Interviewer: What surface of the target does this antibody Fv cover?

Designer: The target is a histidine phosphatase family protein from Sphingobacteriaceae. The Fv covers strands near its C-terminus and neighbouring helices and loops, where basic and hydrophobic side chains mix. All structures and binding outcomes here are computed, not measured.

Interviewer: The target sequence is: MKRIQLITFLLISWTLMSGASPTADSRLPDRPVKDILANDLTIVIMRHAEKPASGDNLSCKGFNRSLQLPAVLRKKFGVPNYVYVPAPATGKETKSGRMIQTVWPLATKYNLTINTSYEVKDAEDLVKNVKTKKGTVLVVWEHDAISDIIKKLGVKGGLKWPGSDYDGLWVVTIRNGKTTFSKSTQGLNPSANCAF

The starting Fv is: VH: EVQLQQSGAELVRPGALVKLSCKASGFTFTDYAIHWVKQRPEQGLEWIGRIYPDDGEKIYDPKFQGKASITADTSSNTAYLQLSSLTSEDTAVYYCARALSRRYPNALGYWGQGTSVTVSS VL: DIQMTQSPASLSVSVGETVTITCRASENIYGNLAWYQQKQGKSPQLLVYAADDLVDGVPSRFSGSGSGTQYSLKINSLQSEDFGNYYCQHMMLDQIITFGGGTKLEIK

Predicted structure:
Amino acid sequence: MKRIQLITFLLISWTLMSGASPTADSRLPDRPVKDILANDLTIVIMRHAEKPASGDNLSCKGFNRSLQLPAVLRKKFGVPNYVYVPAPATGKETKSGRMIQTVWPLATKYNLTINTSYEVKDAEDLVKNVKTKKGTVLVVWEHDAISDIIKKLGVKGGLKWPGSDYDGLWVVTIRNGKTTFSKSTQGLNPSANCAF
Amino acid sequence: EVQLQQSGAELVRPGALVKLSCKASGFTFTDYAIHWVKQRPEQGLEWIGRIYPDDGEKIYDPKFQGKASITADTSSNTAYLQLSSLTSEDTAVYYCARALSRRYPNALGYWGQGTSVTVSS
Amino acid sequence: DIQMTQSPASLSVSVGETVTITCRASENIYGNLAWYQQKQGKSPQLLVYAADDLVDGVPSRFSGSGSGTQYSLKINSLQSEDFGNYYCQHMMLDQIITFGGGTKLEIK
């Protein structure tokens, strides 16, 4: 009963939003919001923010980038509906921590759930899950693995993320099974200052 | 309804400066880039640049660097194109355009009616 | 900069015929292509975005196609209101936007 009520509430909410679509501010085409969300999936892929010379955390520059990231993403794409980072290691030391650290200000500001169900090399399973979503998906990943993710999304051309690039955004849009791809940037050059 | 209402025709002399306006209505002005496009008589379309009114970020085609200045006023929902040091090459119709959506910021879905600028001595 | 090469520059055709206009990008644009129609004395109007998505209200006799560097606009069963100028444009993010040179579609 409680699970059925939750499903019914969600369906009612979607119906109400569709019914109000003529007056809602939307960045989508002239269709009702429900139809647009059902037909469009935007996947924003980026590398984790700047790393120090050694260690598993962000550098101070990287952390300053993470603090500026929410405004950039909201401006360019709106608040992401879904956020994916690789599973961080648990135990004695944090491993793969830079990806989740990159999105923590965003997730905190908008109270977003972070999906950590996939490891760095799980591009196929990640993409399979991401393709079930609608709206805007943010993927923050290790740069060496981004090529596999892009390839699994159907982007051809053998793209490789440059090893020195922390400002790039790779944007994949899927509509009715058809894929477009563009490169964008965050447009950020954050301070390396550790005065947060 | 999305509307872009442009200012009226301009007849100006060489070397002068002109400021064209594009008043937006029917949408949240700060949510979309505003583009400017030039079309000389019997010629094709040339992209001049764009501005995001939210923070004033802008990009120009290098051919218009120093010629064009794009600004936006969020209190009046108006974008502006300023053209300086006018020559006969600047005689054209100038369009403002808004992105189709935030997902397709470079598909120009909504266009103003155009402003004719004539530069003559 | 991404250069767009559009052909042909002009076409003279009769009502009811099928026409194809082509557009080539200087590099892969990954389906990021728009098509515009401009009738004499009017503003351009967006017909197609993302290579093959029609704007609502555009007649179904218009269709876009292509991938990589090669793209086409096809008009089936041409109508008298379809004559005018057609432009392609790449939609790549954070790039200088460029248009094709245009195609003038005239009645024969």

Numbering is sequential along each chain, with H: for heavy, L: for light and no prefix for the target. The first candidate changes H:alanine 99 to isoleucine and H:arginine 102 to leucine. What happens?

Designer: H:Ala99 has no steady contact, and H:Arg102 only grazes Lys76. Predicted affinity falls sharply. No reliable pose emerges, so contacts cannot explain why.

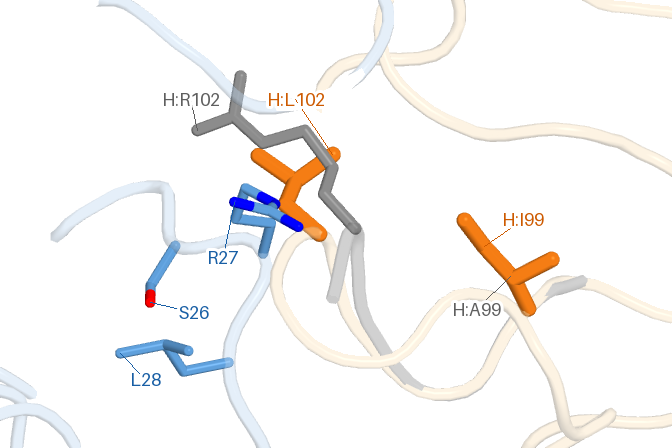
H:alanine 99 to isoleucine and H:arginine 102 to leucine are overlaid on the earlier pose near Arg27, with old side chains gray, new ones orange and target residues blue. Dashes in these pictures mark polar contacts in a single prediction; a bond that most other predictions lack is treated as absent in the text.

Interviewer: What about H:tyrosine 104 to histidine with L:asparagine 32 to histidine?

Designer: H:Tyr104 rests against Thr173, while L:Asn32 hydrogen-bonds to Ser182 and the Phe181 backbone. There is a large fall in predicted affinity, and the pose is uncertain. A histidine ring may be unable to reproduce the small amide's bonding geometry.

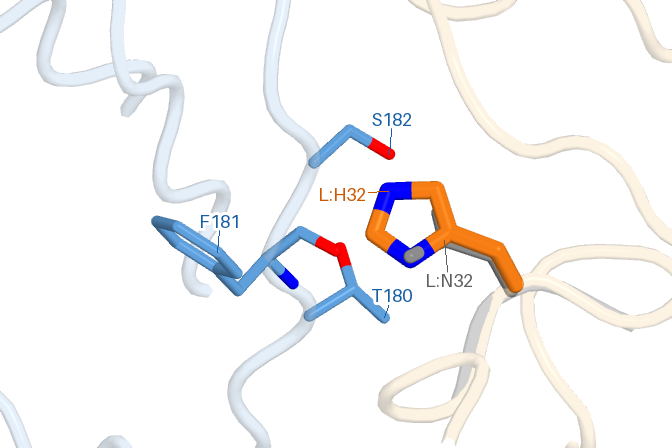
L:asparagine 32 to histidine is overlaid on the earlier pose near Phe181 and Ser182.

Interviewer: And H:arginine 103 to isoleucine with H:glycine 109 to aspartate?

Designer: H:Arg103 lies against Asp40 and Gly135, hydrogen-bonding to Thr42 and the Gly135 backbone. H:Gly109 has no steady partner. Predicted affinity rises, making this the running best.

In a shifted pose, H:Ile103 merely brushes Thr42, but H:Asp109 forms a salt bridge with Arg31. L:Val55 also reaches Arg31 and L:Asp56 meets Lys34, while H:Tyr104 leaves Thr173. The new contacts may outweigh the lost ones, though neither substitution is tested alone.

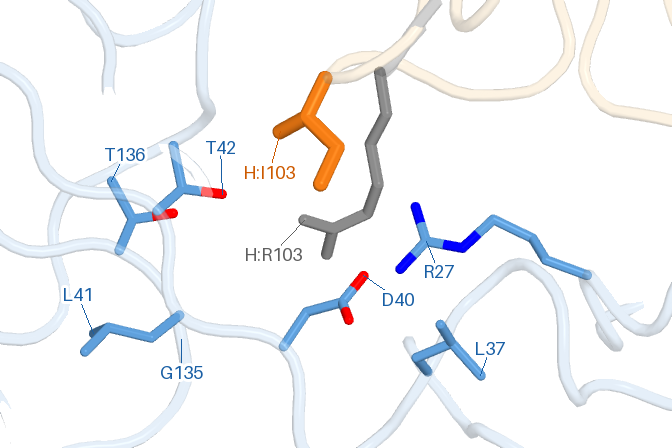
H:arginine 103 to isoleucine is shown near Asp40, Thr42 and Gly135.

Interviewer: Carrying both forward, what of H:arginine 102 to glutamine and H:tyrosine 110 to alanine?

Designer: H:Arg102 now hydrogen-bonds to the Arg74 and Lys75 backbones and leans on Lys76 and Phe77. H:Tyr110 bonds to the Arg31 backbone. Predicted affinity falls steeply. Glutamine only skims Lys75 and Lys76, alanine has no steady contact, and the recent gains at Arg31 and Lys34 vanish. Either old side chain may help hold the pose.

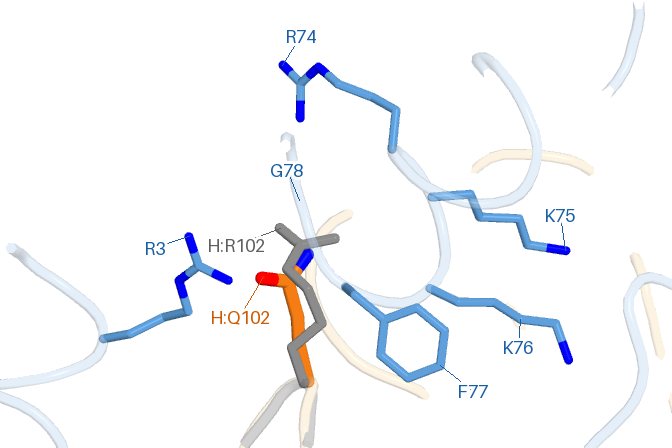
H:arginine 102 to glutamine is shown near Lys75, Lys76 and Phe77.

Interviewer: How do L:tyrosine 49 to glutamine and L:aspartate 53 to tryptophan fare?

Designer: Both old residues engage Arg175, the framework tyrosine by a hydrogen bond and the aspartate by packing and a salt bridge. Predicted affinity falls far below the running best. Glutamine hardly reaches Arg175, tryptophan lies against it, and contacts with Arg31 and Lys178 are lost as the pose moves. Bulk seems a poor replacement for charge pairing.

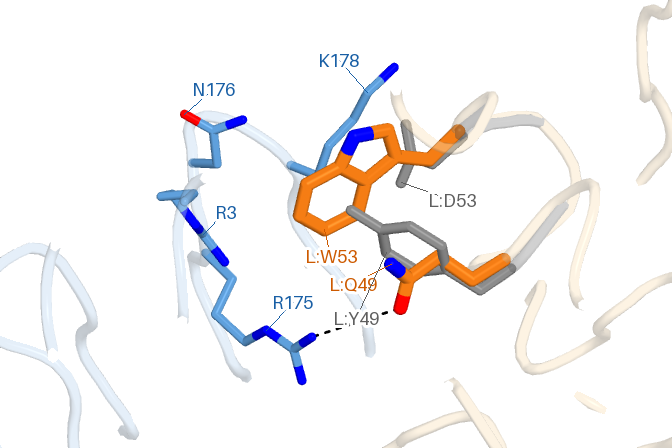
L:aspartate 53 to tryptophan and L:tyrosine 49 to glutamine appear near Arg175, with the old binder overlaid on the new pose.

Interviewer: What about H:glutamate 57 to glycine with H:arginine 102 to leucine?

Designer: H:Glu57 forms a salt bridge with Lys75, and H:Arg102 holds the stretch from Arg74 to Phe77. The fall in predicted affinity is large. Leucine still meets Lys76 and Phe77, but the backbone bonds and the salt bridge are gone. Either loss could contribute.

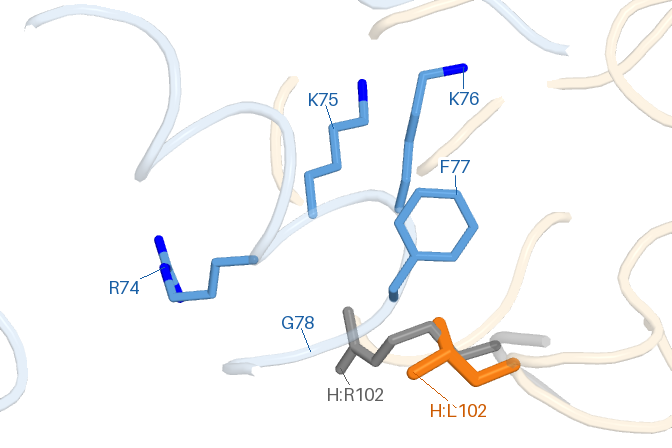
H:arginine 102 to leucine is shown near Lys76 and Phe77.

Interviewer: And H:arginine 102 to phenylalanine with L:aspartate 53 to asparagine?

Designer: The arginine holds that same stretch, and the aspartate pairs with Arg175. Predicted affinity falls. Phenylalanine contacts Arg31, Lys76, Phe77 and Gly78 in an altered pose, while asparagine hydrogen-bonds to Arg175. The broader packing apparently fails to offset the lost charge pair and other contacts.

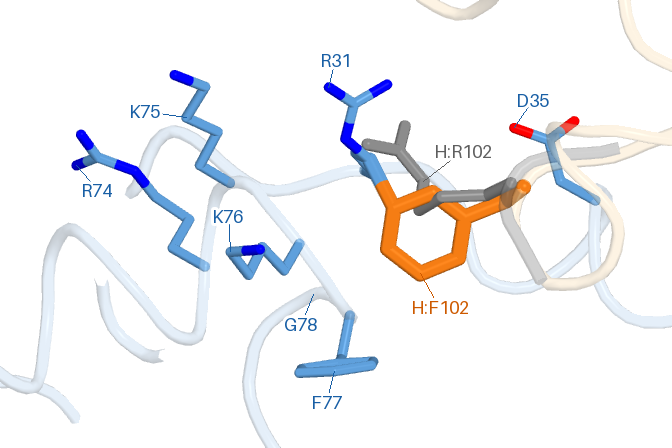
H:arginine 102 to phenylalanine appears near Arg31 and Phe77, with the old binder overlaid on the new pose.

Interviewer: What comes of H:alanine 107 to leucine and L:methionine 92 to leucine?

Designer: H:Ala107 has no steady contact, and L:Met92 lightly touches Phe181 and Ser182. Predicted affinity rises, and both substitutions join the running best. L:Leu92 settles against Ser182, while H:Leu107 still lacks a target partner. H:Tyr104 gains a hydrogen bond to Asp40, though some packing at Lys75 and Lys34 goes. The leucines may help shape the loops, but the contacts leave the cause unclear.

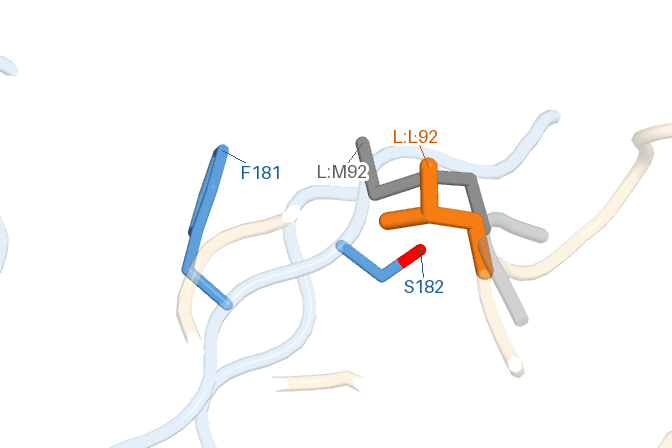
L:methionine 92 to leucine is shown near Phe181 and Ser182.

Interviewer: From there, what of H:leucine 100 to methionine and H:arginine 102 to glutamate?

Designer: H:Leu100 sits against Ile36. H:Arg102 bonds to the Lys75 backbone, close to the like-charged Arg74. Predicted affinity falls sharply. Reversing the charge looks attractive, but with no dependable pose the result stays unexplained.

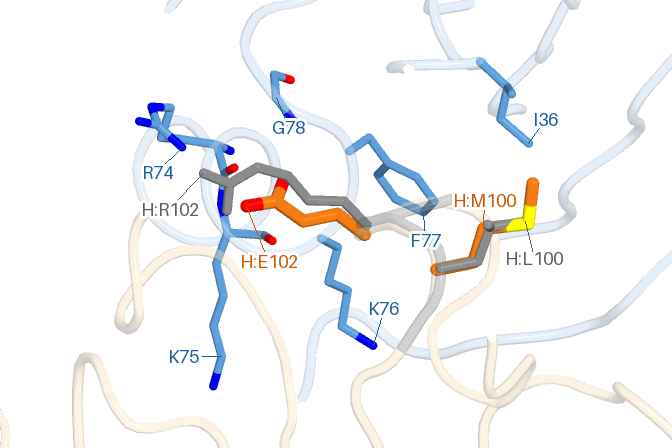
H:leucine 100 to methionine and H:arginine 102 to glutamate are overlaid on the earlier pose near Ile36 and Arg74.

Interviewer: How about H:glutamate 57 to tyrosine with L:leucine 93 to isoleucine?

Designer: H:Glu57 pairs with Lys75. L:Leu93 nestles against Val171, Ser182 and Ser184, and its backbone bonds to Ser182. Here predicted affinity falls. Isoleucine keeps the packing without the hydrogen bond, and tyrosine finds no steady partner. The missing polar links are a plausible cause.

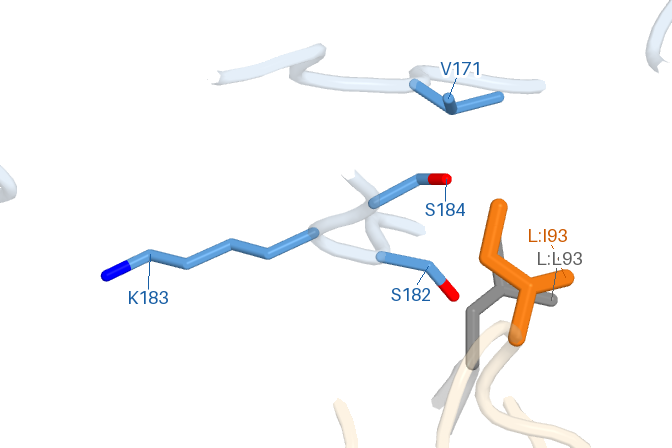
L:leucine 93 to isoleucine is shown near Val171, Ser182 and Ser184.

Interviewer: And H:aspartate 55 to tyrosine with H:serine 101 to leucine?

Designer: H:Asp55 forms a salt bridge with Lys75, and H:Ser101 grazes Leu37. Predicted affinity is essentially unchanged, so neither is kept. Tyrosine takes over packing against Lys75 from H:Tyr52, and leucine brushes Lys76. Added packing at Thr173, Leu159 and Arg175 may balance the lost bridge.

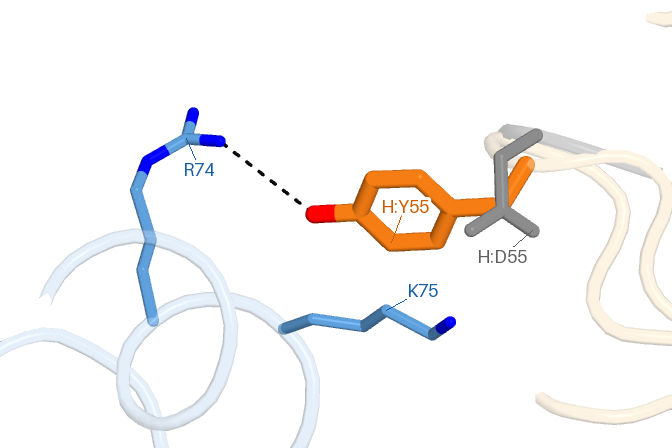
H:aspartate 55 to tyrosine appears near Lys75, with the old binder overlaid on the new pose.

Interviewer: What follows from H:aspartate 109 to serine and L:leucine 93 to glutamate?

Designer: The aspartate pairs with Arg31, and the leucine covers Val171, Ser182 and Ser184. Predicted affinity falls a long way. Serine loses the bridge. Glutamate bonds to Ser184 and, backbone to backbone, Lys183, but abandons Val171. New hydrogen bonds seemingly cannot repay the lost charge pair and hydrophobic contact.

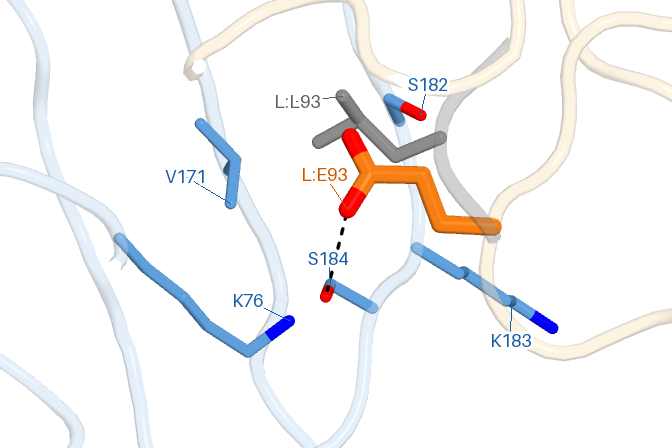
L:leucine 93 to glutamate is shown near Val171, Lys183 and Ser184.

Interviewer: What about L:asparagine 32 to histidine with L:aspartate 53 to histidine?

Designer: L:Asn32 bonds to the Phe181 backbone, and L:Asp53 pairs with Arg175. Predicted affinity falls heavily, with no trustworthy pose. Histidine is mostly neutral, so it probably cannot replace the acid, and it may crowd the asparagine's site.

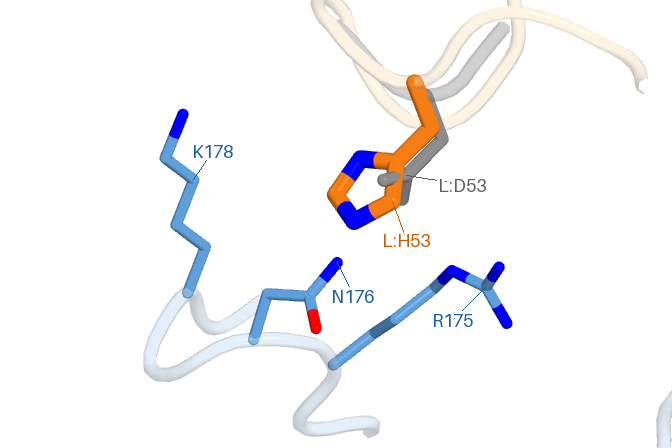
L:aspartate 53 to histidine is overlaid on the earlier pose near Arg175.

Interviewer: And L:tyrosine 30 to isoleucine with L:asparagine 32 to glutamine?

Designer: L:Tyr30 lies on Val155 and Phe181, beside the asparagine's bond to the Phe181 backbone. The candidate shows a steep fall in predicted affinity and cannot be placed reliably. Losing the flat ring or lengthening the amide could spoil the fit along this strand.

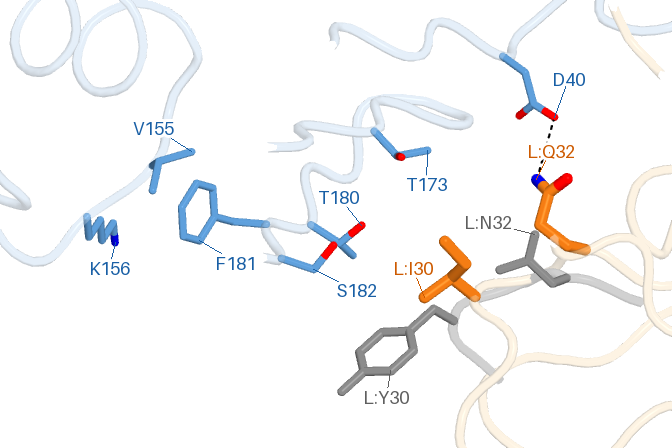
L:tyrosine 30 to isoleucine and L:asparagine 32 to glutamine are shown near Val155 and Phe181.

Interviewer: How do L:tyrosine 30 to phenylalanine and L:aspartate 94 to phenylalanine fare?

Designer: The tyrosine covers Val155 and Phe181. L:Asp94 pairs with Lys76 and hydrogen-bonds to Ser184 and the Thr185 backbone. Predicted affinity falls greatly, leaving the pose unresolved. Removing the aspartate's polar network is the more drastic chemical change, though the tyrosine hydroxyl could also matter.

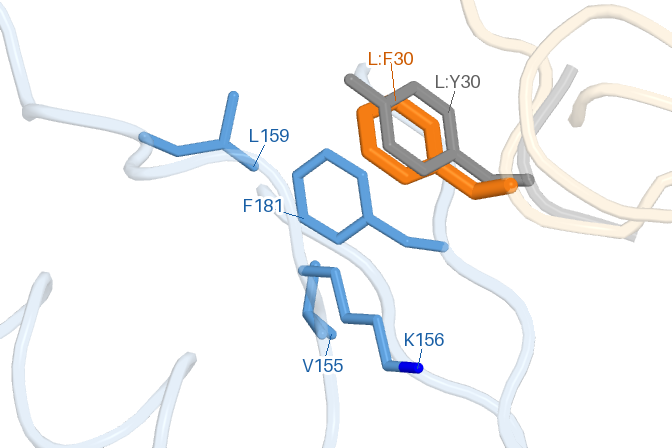
L:tyrosine 30 to phenylalanine is shown near Val155, Leu159 and Phe181.

Interviewer: What of H:aspartate 109 to asparagine with L:leucine 92 to phenylalanine?

Designer: H:Asp109 bridges to Arg31, and L:Leu92 touches Ser182. Again, predicted affinity falls sharply. Asparagine makes no steady contact, and although phenylalanine stays on Ser182, the pose moves and L:Tyr30 leaves Val155. Lost charge or added bulk may be responsible.

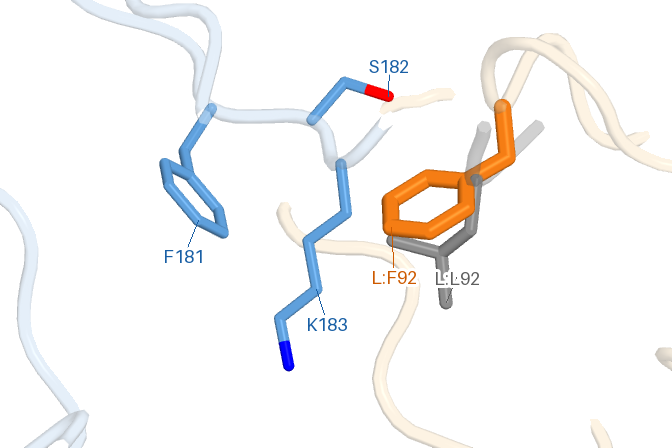
L:leucine 92 to phenylalanine is shown near Ser182.

Interviewer: And H:serine 101 to isoleucine with H:arginine 102 to isoleucine?

Designer: H:Ser101 skims Leu37, and H:Arg102 bonds to the Lys75 backbone near Arg74. Predicted affinity rises, giving a new running best. H:Ile101 only brushes Lys75 and Lys76, while H:Ile102 rests on Phe77. As the pose adjusts, H:Leu100 meets Leu37 and H:Ile103 bonds backbone to backbone with Lys76.

The pair may seat the loop better on this hydrophobic patch. Relief of charge repulsion could help, but the other candidates removing this arginine all lose ground, so shape and accompanying substitutions probably matter.

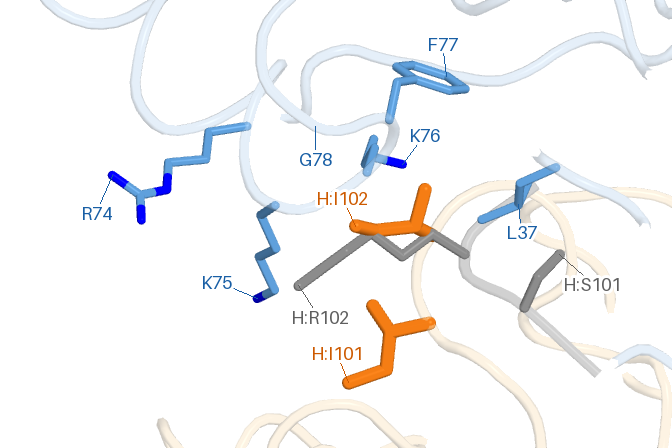
H:serine 101 to isoleucine and H:arginine 102 to isoleucine are shown near Leu37, Lys76 and Phe77.

Interviewer: Which design is best overall?

Designer: That last candidate, with predicted affinity far above the start. It carries H:Ile101, H:Ile102, H:Ile103, H:Leu107, H:Asp109 and L:Leu92.

Its sequence is: VH: EVQLQQSGAELVRPGALVKLSCKASGFTFTDYAIHWVKQRPEQGLEWIGRIYPDDGEKIYDPKFQGKASITADTSSNTAYLQLSSLTSEDTAVYYCARALIIIYPNLLDYWGQGTSVTVSS VL: DIQMTQSPASLSVSVGETVTITCRASENIYGNLAWYQQKQGKSPQLLVYAADDLVDGVPSRFSGSGSGTQYSLKINSLQSEDFGNYYCQHMLLDQIITFGGGTKLEIK

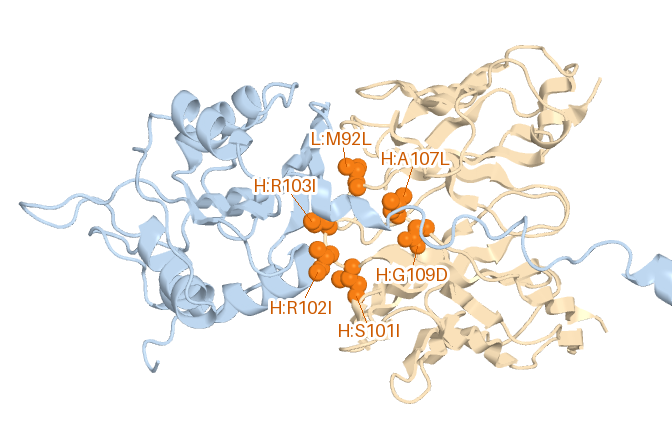
The final complex shows the target in pale blue and the binder in pale orange, with side chains that differ from the start as orange spheres.

Interviewer: So what does this target want from a binder?

Designer: The predictions favor acids facing its basic residues: L:Asp53 at Arg175, L:Asp94 at Lys76 and H:Glu57 at Lys75. L:Asp52 also pairs with Lys178 but is untested, and H:Asp55 appears more replaceable. Aspartate is favored at H:109 too, although it finally lies against Pro32 and Val33 instead of bridging to Arg31.

They also favor a hydrophobic third heavy-chain loop over Ile36, Leu37 and Phe77, with leucine at H:100, isoleucines from H:101 to H:103 and H:Tyr104 bonding to Asp40. Along the strands, they favor aromatic L:Tyr30, the short amide of L:Asn32 and leucines at L:92 and L:93.

Candidates that neutralize the favored acids, enlarge L:Asn32 or put a charge at L:93 are predicted to bind less well. Because the substitutions come in pairs, these preferences are firmer for the combinations than for any single position.